# Fitting a nanobody to a thioesterase domain

How do you cover a patch of oily side chains without stranding the polar groups around it? Burying hydrophobic surface is generally favorable, but a polar group that loses its water needs a new partner. That is the problem at this site on a thioesterase domain-containing protein from Candidatus Marsarchaeota group 1, and the binder facing it is a 115-residue nanobody. All structures and binding effects here are computed, not measured.

Target sequence: MGFKLEKFGEGEVELSFSFSERIARRGGIVHGGVVMYSLDSAAGLAVMSLNEGVDQLTIELKVNFLEPLKHSPFKAKGRVLRMGSATAVAEGEVIDAKGTLCAKALGTWFLVKKGLQTPSSSFNK

Starting nanobody: EVQLVESGGGLVQTGDSLRLSCAASGSIPSNAIMAWFRQAPGKQRELVARVNSDGSTLYADFAKVRFTISRDTAKQTVYLQMSSLRPEDTAVYYCAVISIYGAYWGQGTQVTVSS

Computed backbone of the complex, before any changes:
Amino acid sequence: MGFKLEKFGEGEVELSFSFSERIARRGGIVHGGVVMYSLDSAAGLAVMSLNEGVDQLTIELKVNFLEPLKHSPFKAKGRVLRMGSATAVAEGEVIDAKGTLCAKALGTWFLVKKGLQTPSSSFNK
Amino acid sequence: EVQLVESGGGLVQTGDSLRLSCAASGSIPSNAIMAWFRQAPGKQRELVARVNSDGSTLYADFAKVRFTISRDTAKQTVYLQMSSLRPEDTAVYYCAVISIYGAYWGQGTQVTVSS
Repeated sequence: MGFKLEKFGEGEVELSFSFSERIARRGGIVHGGVVMYSLDSAAGLAVMSLNEGVDQLTIELKVNFLEPLKHSPFKAKGRVLRMGSATAVAEGEVIDAKGTLCAKALGTWFLVKKGLQTPSSSFNK
Repeated sequence: EVQLVESGGGLVQTGDSLRLSCAASGSIPSNAIMAWFRQAPGKQRELVARVNSDGSTLYADFAKVRFTISRDTAKQTVYLQMSSLRPEDTAVYYCAVISIYGAYWGQGTQVTVSS
């Protein structure tokens, strides 16, 4: 998908990506699934930057699509709002090159503690 | 599965130097960032330095002068050269491999700087 990690740490993440025909739907705009992926990735990685456990699982991600992604390149930003003992809450946003807020997300992650580990899980979101 | 093993920590005195190493076993994504973080008691884990997939680096303000990150891509190893160490550098230092698919963290290596 052509994502570049621009910032990672301290509960904040920035990803950048550009328009391409590979991520467009019929009509020539970025597919909503790609926008959702960028938000889940940015917010999930923001949680992962603070998560001291062994894994995390997305419980919920609500996305509002506000404007089409028109002016490439795009940024997906993630920010932790609350880091609890069992769950974390984070927000995400997608902004185009002109600074237009194109999408906004709020999500919740379950934090998997040490001593409970899934055999194939090798990354945190 | 990627495993990260940090080494090189220990007890040193103010003004000393240390070199931390982190070796990754297994396959890491080619676009991954390798980084060092630290966590002092009662504090959040904070970035020390990172090396991007293109070889460029980024440092926290406290690290810009005294610390140097470097990477041996063939060995999948990242280093942190720390000089002029101070008591406030006392922390557990963690290695990380980060991509859009997730982050892998090491177990950490303790650095203790006495007066």

Numbering runs sequentially along each chain, not by an antibody scheme. The target offers L5, F8 and L15 on strands, F3 on a loop, and Y37, S41, L45 and M48 on a helical stretch. The nanobody meets them largely with its third binding loop, CDR3, helped by its other loops and framework. Each mutant is built from the baseline, the best nanobody so far, and compared with it.

1. I98M and I100W replace two CDR3 isoleucines, the first resting on target L5 and F8, the second on target F3 and L15. Scoring the pair suggests much poorer binding. The mutant cannot be placed reliably, so its contacts are unknown. A longer methionine and a bulky indole may together crowd the strands.

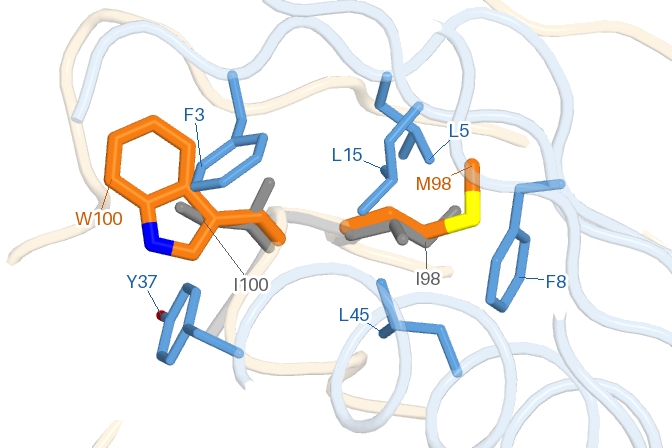
I98M and I100W overlaid on the earlier pose, with old side chains gray, new ones orange, and target residues including F3, L5, F8 and L15 blue. Each close-up shows one of several predicted models, with close polar atoms joined by dashes; the text counts only contacts that most of the models share.

2. Y101R and A103T change a CDR3 tyrosine that grazes target Y37 and an alanine tucked against target F8 and M48. The predicted outcome is a less stable complex, with no dependable binding geometry. Threonine's branched, polar side chain may fit badly where a methyl group sat, though the new charge could also matter.

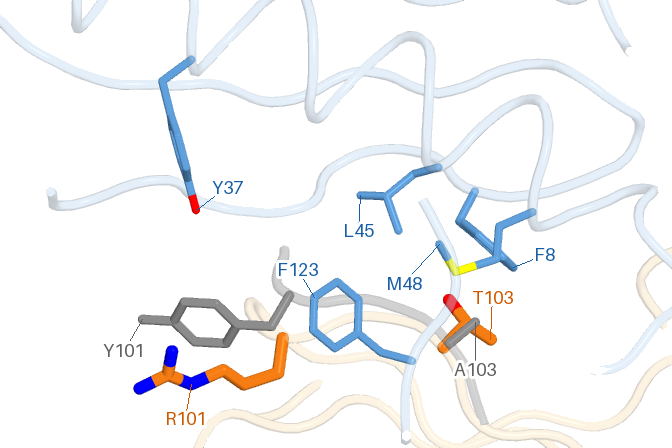
Y101R and A103T overlaid on the earlier pose, near target F8, Y37 and M48.

3. Y101A and A103P remove the ring near target Y37 and put proline in the spot facing target F8 and M48. Following these mutations, the nanobody is expected to bind less tightly. Its placement is uncertain, but proline restricts the backbone and lacks an amide hydrogen, which could distort CDR3.

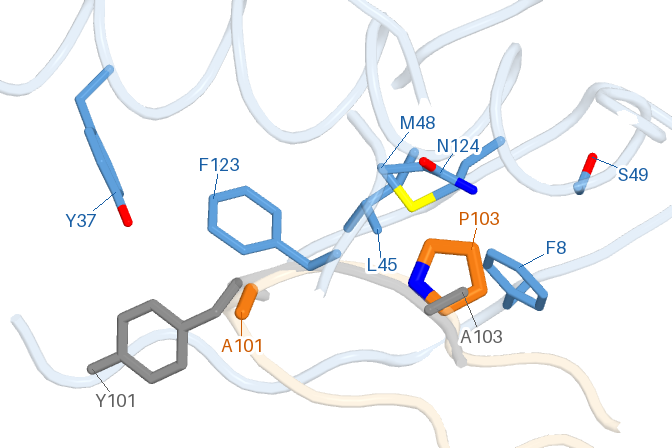
Y101A and A103P on the earlier pose, beside target F8, Y37 and M48.

4. Y101H and G102T alter light contacts: the tyrosine's with target Y37, and the glycine's with target L45 and M48. Predicted affinity holds about steady, and the baseline stays. Binder H101 now hydrogen-bonds to target Y37, and T102 leans on target M48. These gains may only repay the cost of taking polar groups out of water.

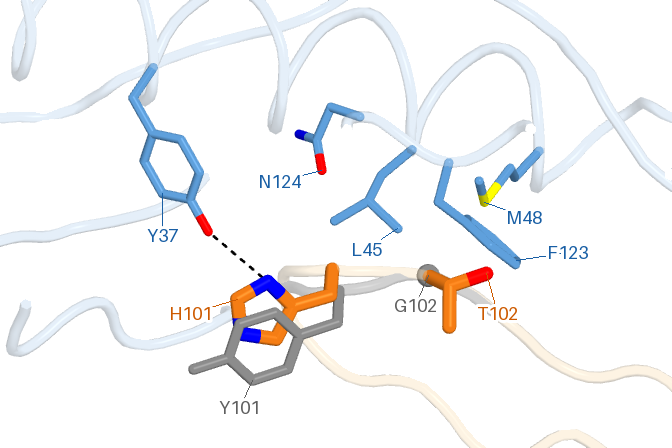
Y101H and G102T with target Y37, L45 and M48.

5. N31I replaces a CDR1 asparagine that brushes target F3, while I100V shortens the side chain against target F3 and L15. The calculation suggests poorer binding and gives no trustworthy arrangement. Valine may give up some packing with nothing in return, but its effect cannot be separated from that of N31I.

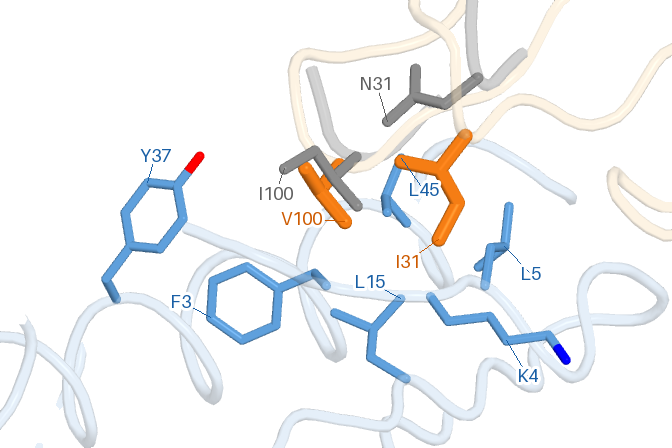
N31I and I100V with target F3, L5 and L15.

6. Y101F removes a hydroxyl from the ring skimming target Y37, and A103S adds one to the methyl against target F8 and M48. The pair is predicted to destabilize the complex. New contacts are unresolved, though serine plausibly pays for bringing a polar group into oily surroundings.

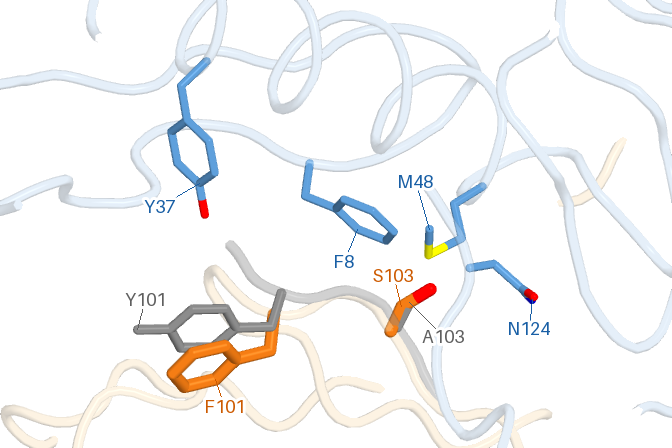
Y101F and A103S superposed on the earlier pose, with target F8, Y37 and M48.

7. I100Y puts a ring at the position contacting target F3 and L15, and Y104N removes a CDR3 ring with no consistent target partner. This mutant is expected to bind far less tightly. No clear docking emerges. Tyrosine may be too large at 100, and the ring at 104 may help support the loop itself.

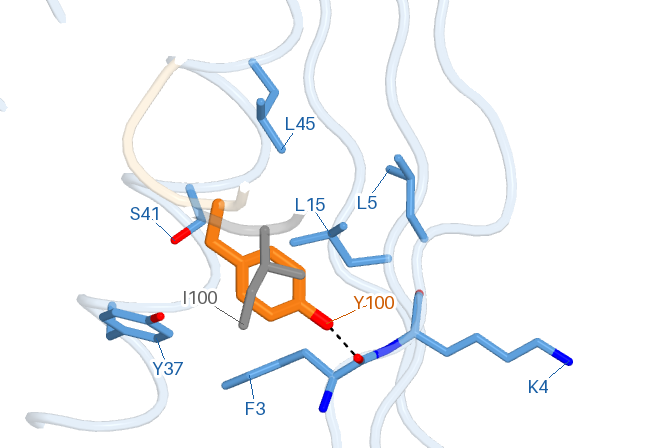
I100Y among target F3, L15, Y37 and S41.

8. I33S and I98A shrink the CDR1 residue lying on target L5 and the CDR3 residue lying on target L5 and F8. Computed affinity falls, and the binding position becomes uncertain. Both mutations strip carbon from around the same target leucine, so lost hydrophobic coverage is a likely cause.

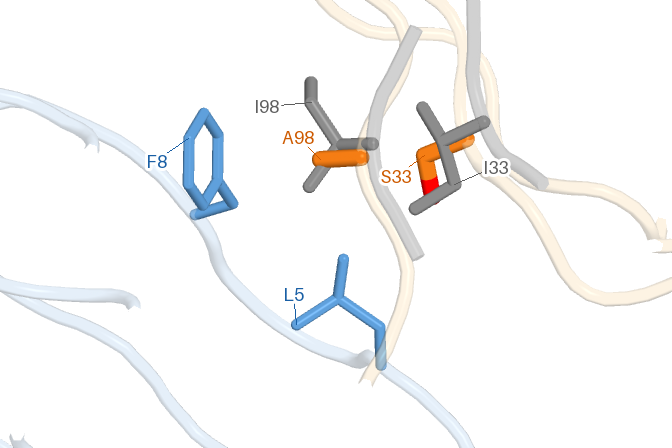
I33S and I98A facing target L5 and F8.

9. I33R and G102A replace the isoleucine on target L5 and the glycine that just reaches target L45 and M48. Scoring suggests much poorer binding, without a reliable structure. A long, charged arginine seems a poor partner for leucine, and alanine may add strain to the loop.

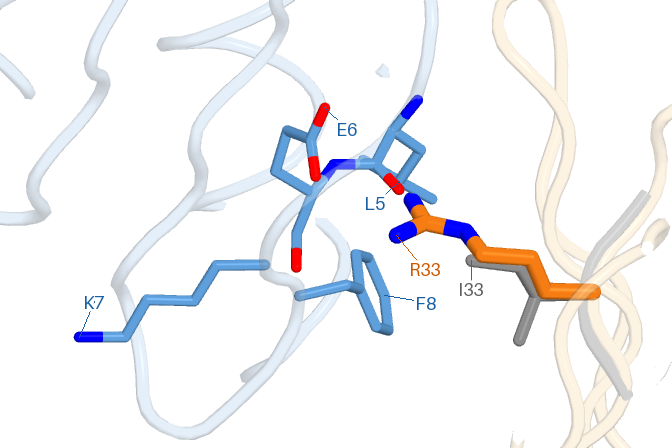
I33R overlaid on the earlier pose, alongside target L5, E6, K7 and F8.

10. R50N changes a CDR2 arginine that hydrogen-bonds to the backbone of target E6, and I100G deletes the side chain against target F3 and L15. Predicted stability is essentially unchanged, and neither mutation is kept. The nanobody sits differently, with N50 against target L5 and G100 lightly touching target Y37. Repositioning may offset the lost contacts, so this says little about what the original pose can spare.

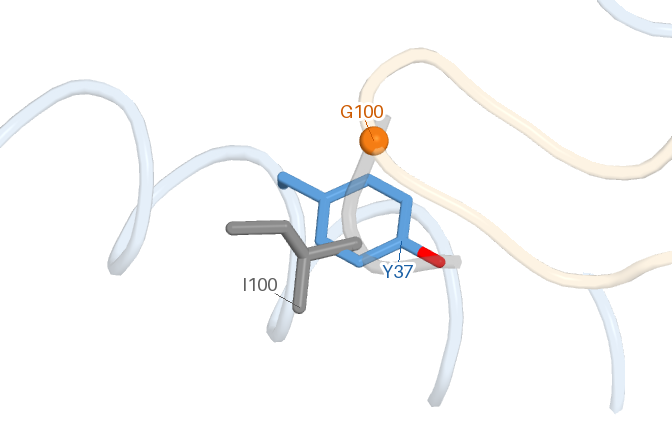
I100G near target Y37, with the old binder laid onto the new pose.

11. I98N and I100N put amides in place of the isoleucines covering target L5, F8, F3 and L15. The nanobody is expected to bind far less tightly and has no settled placement. Making both positions polar at once probably sacrifices packing without supplying well-aimed hydrogen bonds.

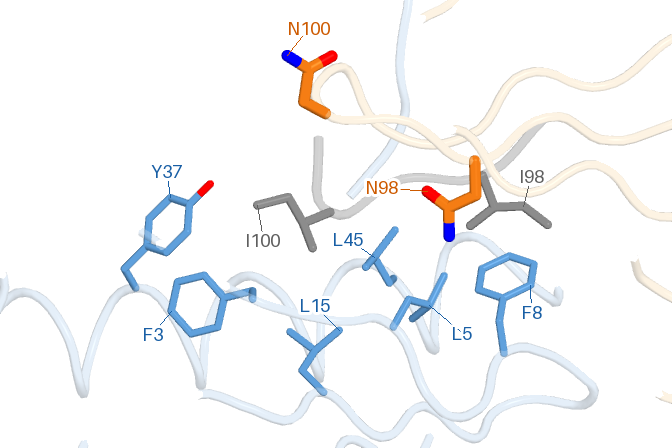
I98N and I100N on the earlier pose, with target F3, L5, F8 and L15.

12. I98V trims the side chain on target L5 and F8, while Y104W enlarges a ring with no lasting target contact. Predicted affinity rises, and this mutant becomes the baseline. Binder V98 keeps the same partners, and W104 still has no regular one. The contacts do not explain the gain, which could come from either mutation.

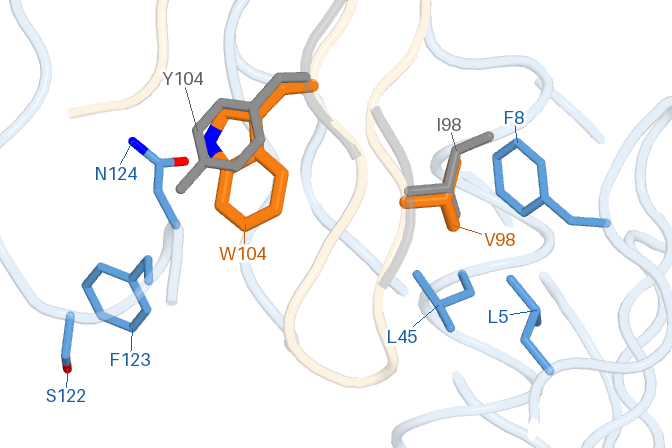
I98V and Y104W with target L5, F8, L45 and F123.

13. S99L and A103M, made with V98 and W104 in place, enlarge a CDR3 serine that brushes target L45 and the alanine against target F8 and M48. The model suggests much poorer binding and cannot place the mutant with confidence. The loop may lie too close to the target helix to accommodate the added bulk.

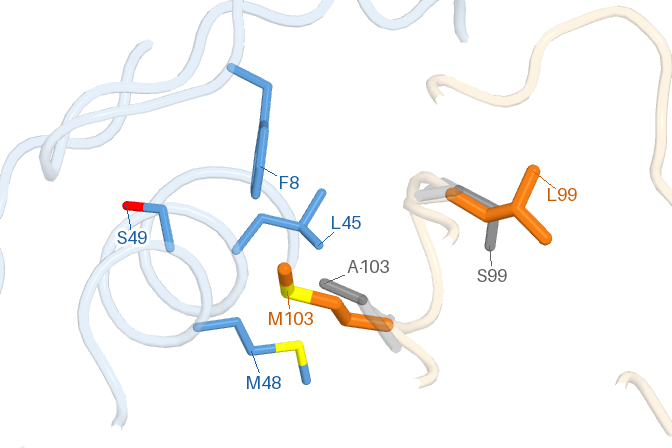
S99L and A103M beside target F8, L45 and M48.

14. I100L reshapes a side chain that contacts target F3, L15 and Y37 in this baseline, and Y101F alters the ring grazing target Y37. The computed outcome is a less stable complex. Binder L100 retains target F3 and L15 but loses Y37, while F101 only skims target Y37 and N124. Weaker engagement of that target tyrosine may account for the decline.

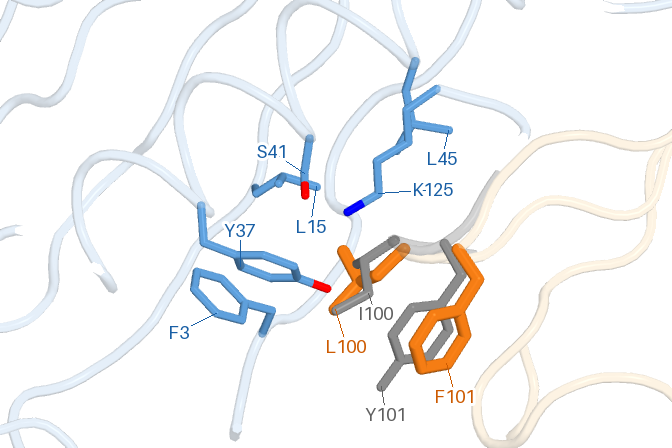
I100L and Y101F with target F3, L15 and Y37.

15. I100P and A103L replace the isoleucine on target F3, L15 and Y37 and the alanine on target F8 and M48. This mutant is expected to bind far less tightly. Binder P100 keeps target F3 and L15 and makes a backbone hydrogen bond to target S41, while binder N31 bonds to the target F3 backbone. However, L103 holds only target M48, binder W105 loses target F8 and its bond to the M48 backbone, and binder R50 loses its bond to the target L5 backbone. Leucine may wedge the neighboring framework away.

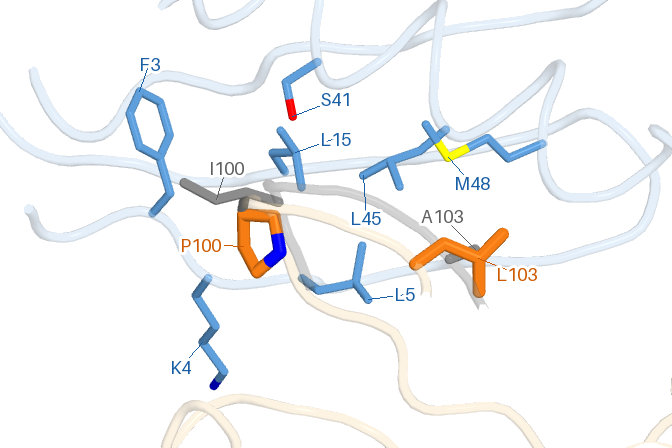
I100P and A103L among target F3, L15, S41 and M48.

16. I100M changes the residue against target F3, L15 and Y37, and W104Y restores tyrosine at a position without a steady partner. Predicted affinity falls sharply. Binder M100 keeps those contacts and adds target S41, but binder R50 and W105 lose their bonds to the backbones of target L5 and M48, respectively. W105 also leaves target S49. Either mutation might shift the loop enough to loosen these outlying anchors.

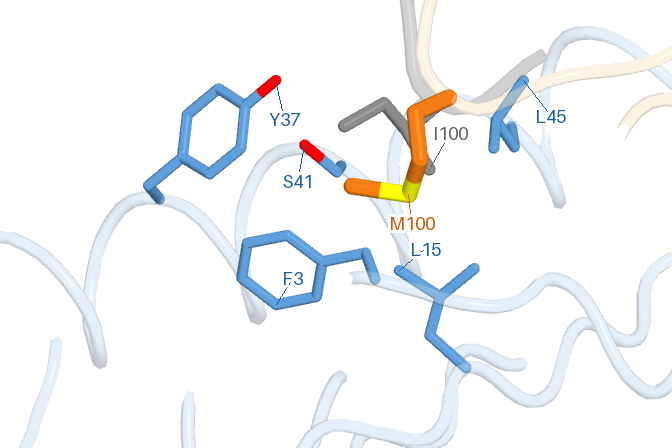
I100M with target F3, L15, Y37 and S41.

17. I33L moves the branch point of the side chain on target L5, and I100R brings a positive charge to the spot against target F3, L15 and Y37. Scoring suggests much poorer binding, with no credible geometry to inspect. Arginine may be too long and too costly to bury here, although I33L could contribute.

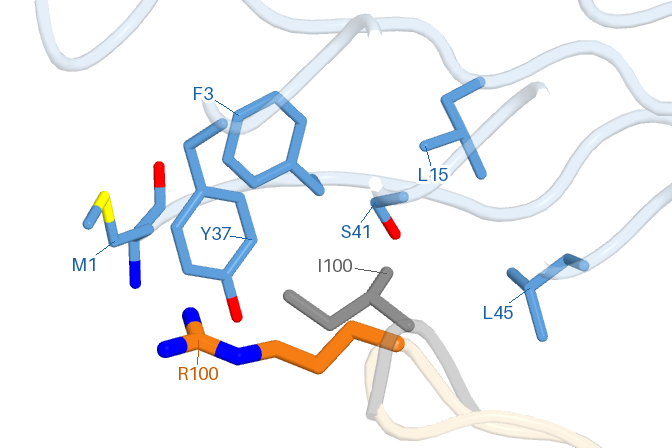
I100R superposed on the earlier pose, near target F3, L15 and Y37.

18. I100D brings a negative charge to the spot against target F3, L15 and Y37, and Y101V shrinks the residue brushing target Y37. The pair is predicted to stabilize the complex and becomes the baseline. Binder D100 still lies against target F3 and L15, its side chain hydrogen-bonds to target Y37, and its backbone bonds to target Y37 and S41. V101 stays in slight contact with target Y37, while binder N31 and R45 gain bonds to the backbones of target F3 and S49, respectively. Short aspartate may let the loop satisfy the helix's polar groups while keeping its packing, though valine could share the credit.

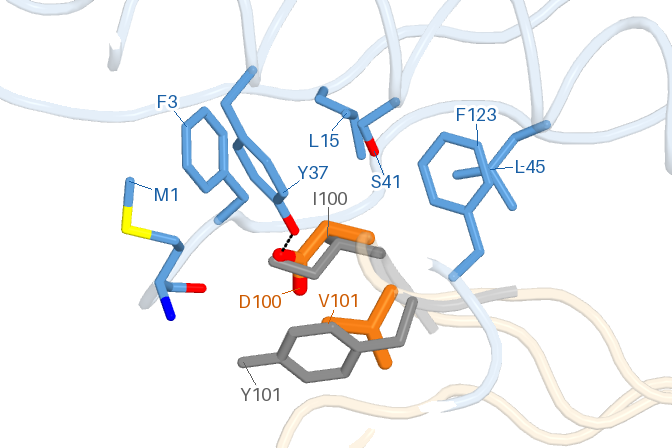
I100D and Y101V with target F3, L15, Y37 and S41.

The best design overall is mutant 18, which carries I98V, I100D, Y101V and Y104W. It is predicted to bind far better than the starting nanobody, and its interface is modelled with confidence.

Final nanobody: EVQLVESGGGLVQTGDSLRLSCAASGSIPSNAIMAWFRQAPGKQRELVARVNSDGSTLYADFAKVRFTISRDTAKQTVYLQMSSLRPEDTAVYYCAVVSDVGAWWGQGTQVTVSS

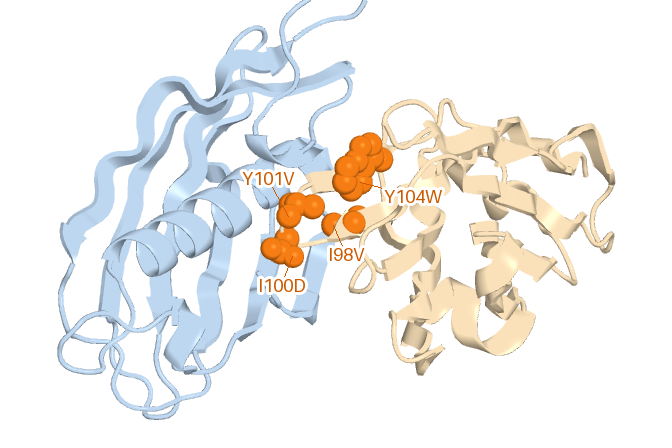
The whole final complex, with the target pale blue, the binder pale orange, and side chains that differ from the start as orange spheres.

So what does this target want? Because the mutations come in pairs, preferences at single positions are inferences. The predictions favor compact hydrophobic side chains over the target's L5, F8 and M48: isoleucine at binder position 33, valine at 98 and alanine at 103. At 100 they favor aspartate, alongside valine at 101, combining contact with target F3 and L15 with hydrogen bonds to target Y37 and S41. Tryptophan at 104 is part of the favored combination despite having no steady partner.

The favored design also keeps its surrounding anchors. Framework F37 and W105 cover target F8, binder Q39 hydrogen-bonds to target E52, and binder N31, R45, R50 and W105 bond to the target's backbone.

The predictions argue against large rings or long side chains at 100, against making both 98 and 100 polar, and against replacing binder I33 or A103, since every mutant that does so fares worse. They also discourage adding a local contact at the expense of the backbone hydrogen bonds made by binder R50 and W105.